The target is a histidine-containing phosphotransfer protein from the grasses (Poaceae).

Target sequence: MDAANQLTALLNNMFATGLLDEQFQQLQMLQDPSAPDFVSEVVTLFCQDGERIIGELAKLLEKPTVDFDRVDAFVHQLKGSSASVGAQKVKNTCVQFREVCQLKSRDGCLKTLDLVRTEFYDLRGKFQTMLQLEKHIQGFK

Starting nanobody, numbered sequentially along the chain: QLQLVESGGGLVQAGGSMRLSCAASRNIEEFIIGWHRQAPGKQRELVAKIYGDSTGYADSVKGRFTISRDNTKNTVYLQMNSLKVEDTAVYYCAAFDLGGIRMYWGQGTQVTVSS

All structures, and all judgments of whether a change strengthens, weakens or maintains binding, are computed rather than measured.

The first variant is L98->I + R102->E, both in the binder's CDR3. In the starting design, which serves as the template, L98 rests on target V42 and L45, and R102 lies against target G80. Predicted affinity falls sharply. No reliable bound structure emerges, so the effects of branching the side chain nearer the backbone at 98 and reversing the charge at 102 cannot be traced.

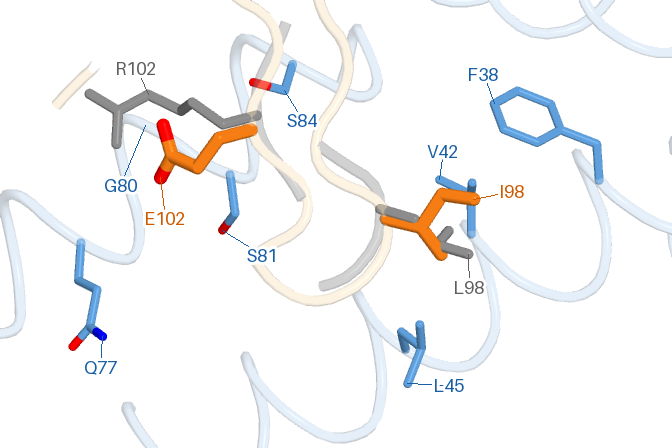
L98->I + R102->E near target V42, L45 and G80, with old side chains in gray, new ones in orange and target residues in blue. Dashes in these pictures mark polar contacts in a single prediction; the text follows the consensus of the predictions, so the two can differ.

F96->I + M103->V alters two other CDR3 residues. F96 sits among target L27, L30, F38 and V42, while M103 contacts target S84 and hydrogen-bonds to it through the backbone. The pair is computed to be strongly unfavorable. The binder cannot be placed with confidence; plausibly, the smaller side chains leave the hydrophobic surface poorly covered.

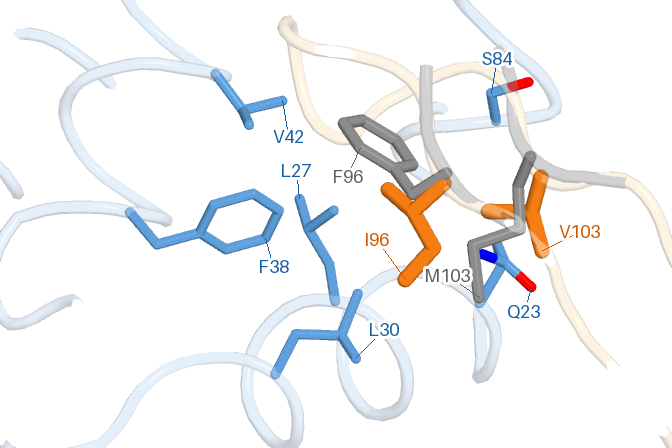
F96->I + M103->V, laid onto the template's pose, with target L27, L30, F38 and S84.

S54->F replaces a CDR2 serine that only grazes target S34. This variant comes out far behind in the prediction, with no dependable pose. A bulky ring may be hard to accommodate here, though the serine's faint contact does not explain so large a loss.

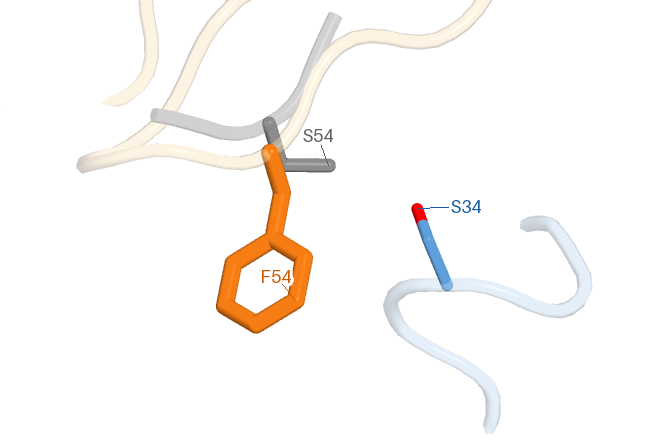
S54->F beside target S34.

R102->K exchanges the arginine lying against target G80 for another positive residue. Predicted affinity falls steeply, and the binding geometry becomes uncertain. Positive charge alone is apparently not what this position supplies to the starting design.

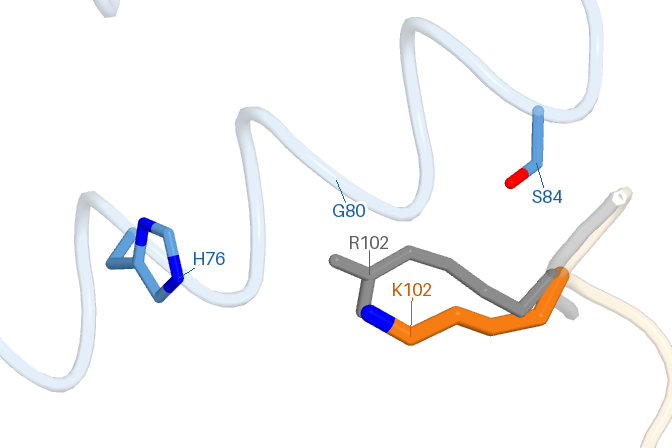
R102->K with target H76, G80 and S84.

L98->K puts a charged side chain where leucine touches target V42 and L45. Predicted affinity rises, and the variant becomes the template. K98 lies along target F38 and V42 and forms a salt bridge with target E41, while binder L46 loses contact with target L30. Lysine probably suits this border because its hydrocarbon stem covers nonpolar surface while its amine reaches the neighboring acid.

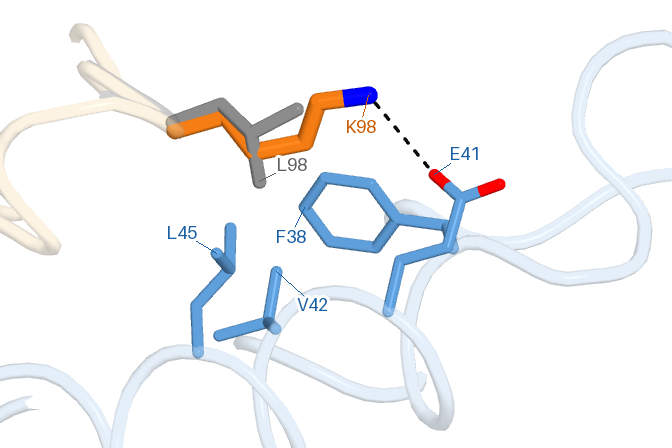
L98->K among target F38, E41, V42 and L45.

G56->S + G99->P replaces glycines in CDR2 and CDR3, neither in steady contact with the target. The pair is computed to be favorable, and both substitutions enter the template. S56 hydrogen-bonds to target D32. P99 makes no lasting contact, but neighboring K98 trades its packing against target V42 for packing against E41. The new hydrogen bond, a loop stiffened by proline, or both could account for the gain.

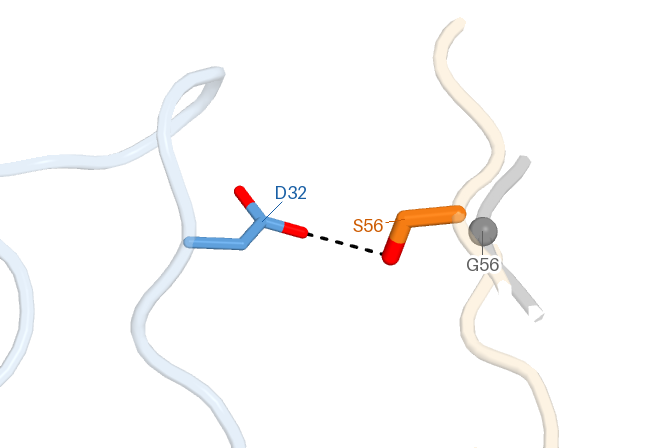
G56->S beside target D32.

R102->L removes the charge from the side chain over target G80. Predicted affinity is essentially unchanged, and the template keeps arginine. Leucine also covers G80, suggesting that nonpolar contact suffices in this template. The contacts do not explain why lysine fares so much worse, although that substitution is made in a different background.

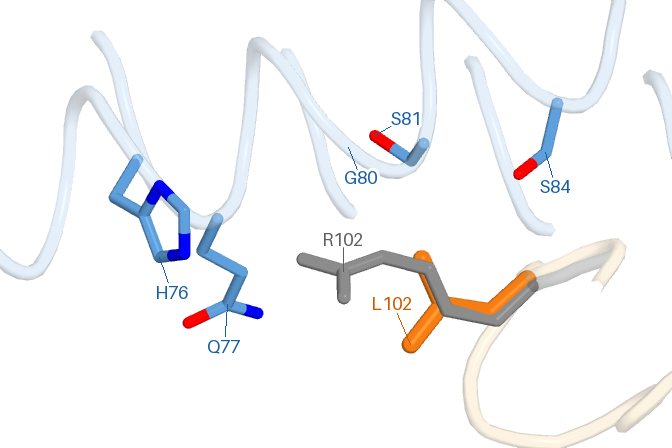
R102->L with target Q77, G80 and S81.

S54->N places a small amide where serine brushes target S34. The variant comes out about level in the prediction and is not kept. N54 has no persistent target contact, so the touch on S34 looks dispensable. Alongside the phenylalanine result, this suggests that the position tolerates small polar residues better than a large ring.

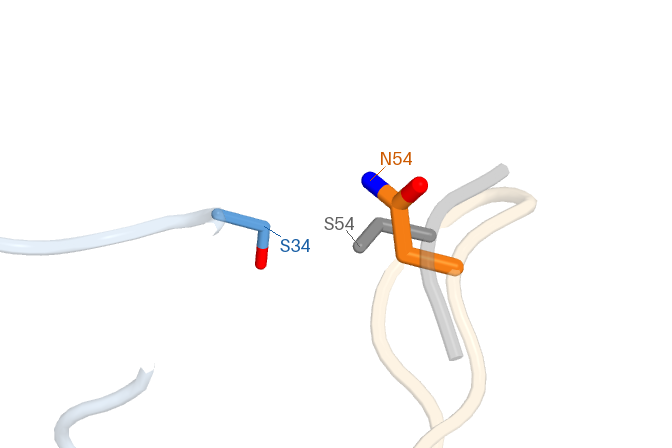
S54->N beside target S34.

Y51->Q + M103->F changes a CDR2 tyrosine with no steady target contact and the methionine on target S84. It comes out ahead in the prediction, and both substitutions join the template. F103 keeps the S84 contact and backbone hydrogen bond while extending across target Q23, Q26, L27 and L30. Binder I101 gains its own backbone hydrogen bond to S84, and Q51 just reaches target A35. The ring's broader coverage is the likelier cause, but neither substitution is tested alone.

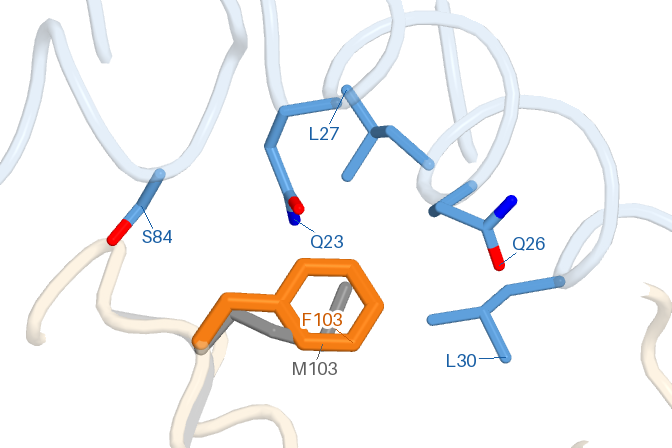
M103->F with target Q23, Q26, L27, L30 and S84.

Next is K98->R + R102->L. In the current template, K98 touches target L45 and pairs with target E41, while R102 covers target G80 and hydrogen-bonds to the backbone of target Q77. Predicted affinity falls, so the template stands. R98 retains the salt bridge but loses L45, L102 keeps only G80, and binder I101 loses its backbone bond to target S84. Since R102->L alone is neutral in the previous template, suspicion rests on arginine fitting position 98 less well than lysine.

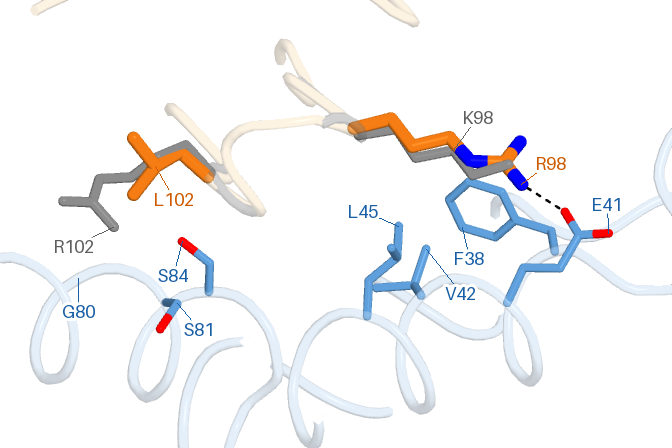
K98->R + R102->L with target E41, L45 and G80.

I101->Q + R102->Y replaces an isoleucine nestled against target L45, F46 and S81, along with the arginine on target Q77 and G80. The combination is computed to be unfavorable. Q101 touches target V42, L45 and F46 and hydrogen-bonds to target D49, but loses its backbone bond to target S84. Y102 contacts only G80. Binder K98 also leaves L45, and binder W105 loses its hydrogen bond to target Q23. The new polar bond may not repay these losses and the cost of an amide on hydrophobic surface.

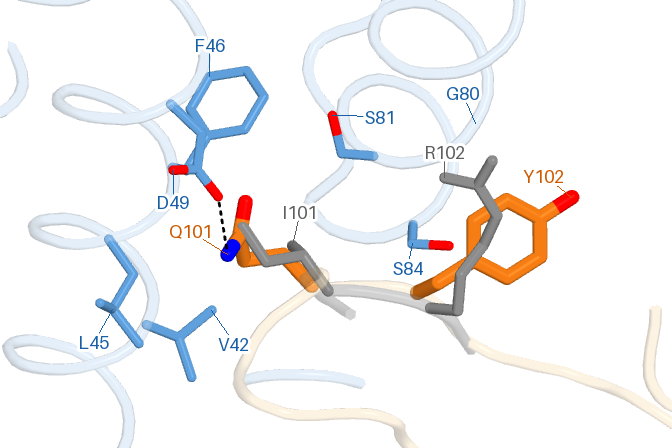
I101->Q + R102->Y with target L45, F46, D49 and G80.

S56->N + R102->L changes the residues that hydrogen-bond to target D32 and Q77, respectively. Predicted affinity holds roughly steady, and the template is retained. N56 rests against D32 and L102 against target G80, but both hydrogen bonds disappear, as does the bond from binder I101 to target S84. None of these bonds therefore seems essential.

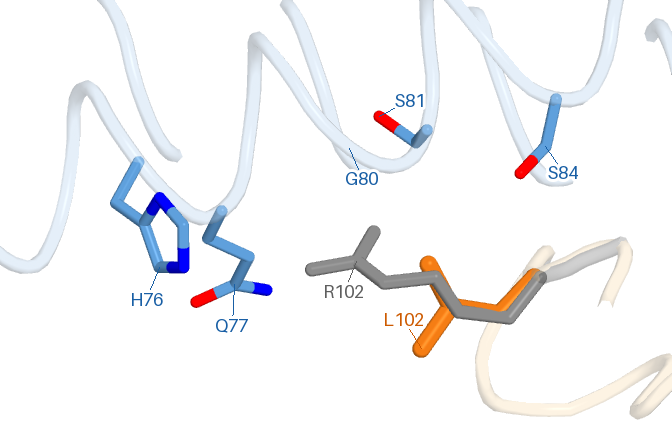
R102->L with target H76, Q77, G80 and S84.

I32->H + K98->P replaces the CDR1 isoleucine on target L30 and F38 and the lysine on target E41 and L45. The prediction puts this variant far behind. H32 retains only F38, while P98 merely skims F38 and L45 and cannot form the salt bridge. Lost charge pairing, thinner hydrophobic contact and proline's backbone constraint could all contribute.

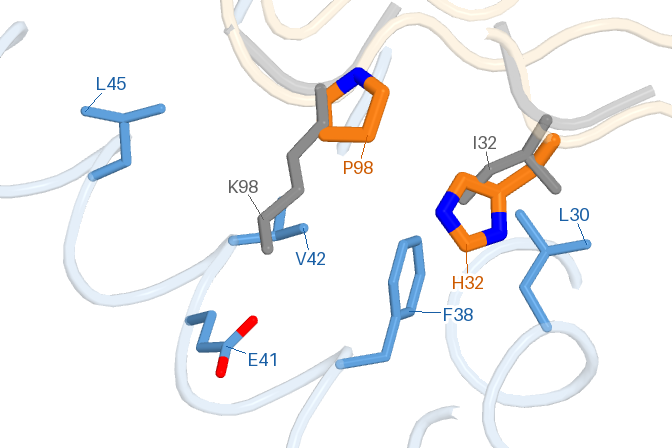
I32->H + K98->P with target L30, F38, E41 and L45.

F96->Y + F103->Y adds a hydroxyl to each of the rings that share target L27 and L30. Predicted affinity falls by a wide margin. Both tyrosines keep the same target neighbors, although binder S56 loses its bond to target D32 and binder K98 its contact with target L45. Those changes hardly explain the size of the drop; burying a hydroxyl without a partner, at either position, is a possible cause.

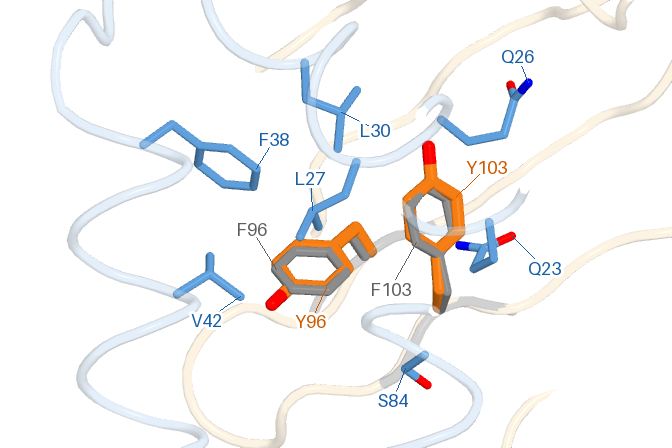
F96->Y + F103->Y with target Q26, L27, L30 and F38.

I32->V + K49->Y shortens the isoleucine on target L30 and F38 and replaces a CDR2 lysine that touches L30, hydrogen-bonds to its backbone and forms a salt bridge with target D32. The result is computed to be highly unfavorable. V32 no longer reaches F38. Y49 preserves the L30 interactions but offers D32 only a neutral hydrogen bond. Binder R44 and W105 lose hydrogen bonds to target Q26 and Q23, respectively, and binder K98 leaves target L45, suggesting a wider loosening of the interface.

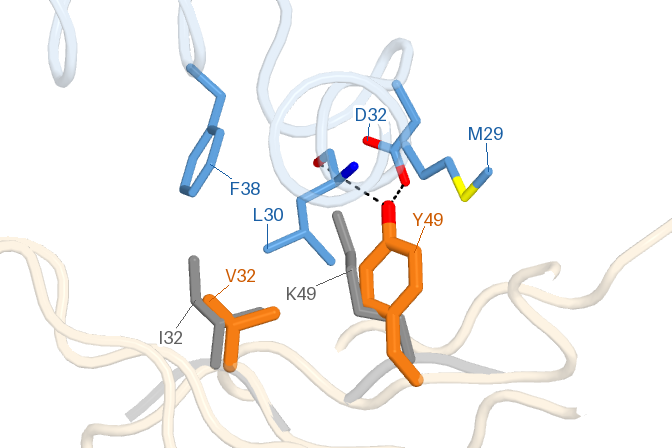
I32->V + K49->Y with target L30, D32 and F38.

F96->I + F103->Y changes the ring on target L27, L30, F38 and V42 and the ring spanning target Q23, Q26, L27, L30 and S84. It comes out far behind in the prediction, with no trustworthy pose. Both variants containing I96 behave this way, consistent with a need for phenylalanine there, though each carries a second substitution.

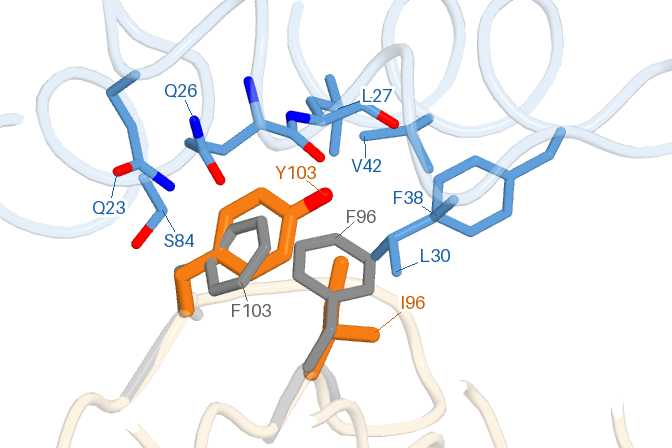
F96->I + F103->Y, laid onto the template's pose, with target L27, L30, F38 and S84.

The best design overall carries Y51->Q + G56->S + L98->K + G99->P + M103->F. Its predicted affinity is far above that of the start, and its interface is modelled with confidence.

Final sequence: QLQLVESGGGLVQAGGSMRLSCAASRNIEEFIIGWHRQAPGKQRELVAKIQGDSTSYADSVKGRFTISRDNTKNTVYLQMNSLKVEDTAVYYCAAFDKPGIRFYWGQGTQVTVSS

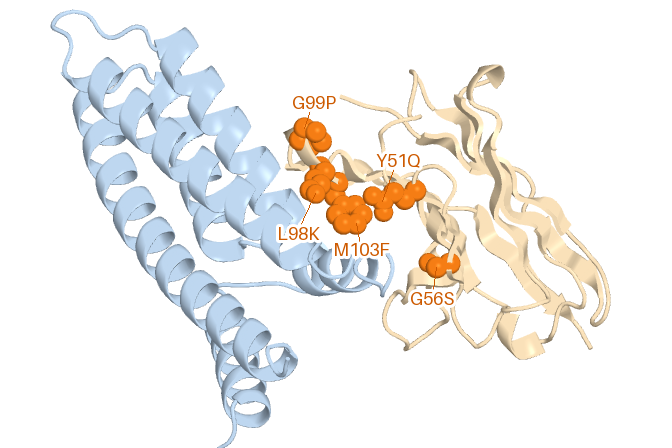
The final complex, with the target pale blue, the binder pale orange and side chains that differ from the start as orange spheres.

The predictions favor a binder that covers the target's hydrophobic helical surface at L27, L30, F38, V42, L45 and F46 with nonpolar side chains: phenylalanine at binder positions 96 and 103, and isoleucine at 32 and 101. At the edges they favor lysines that combine packing with charge pairing, K98 with target E41 and K49 with target D32. Of these preferences, only K98 is isolated by a single substitution. Binder framework residues H36, R44 and W105 hold target Q26, and the backbone at binder position 103 bonds to target S84.

Elsewhere on the binder, P99 and Q51 accompany predicted gains, position 56 accepts serine or asparagine, and 102 accepts arginine or leucine. The predictions argue against smaller or more polar residues in the hydrophobic center, giving up either salt bridge, placing a bulky ring at 54, and treating lysine and arginine as interchangeable at 98 or 102.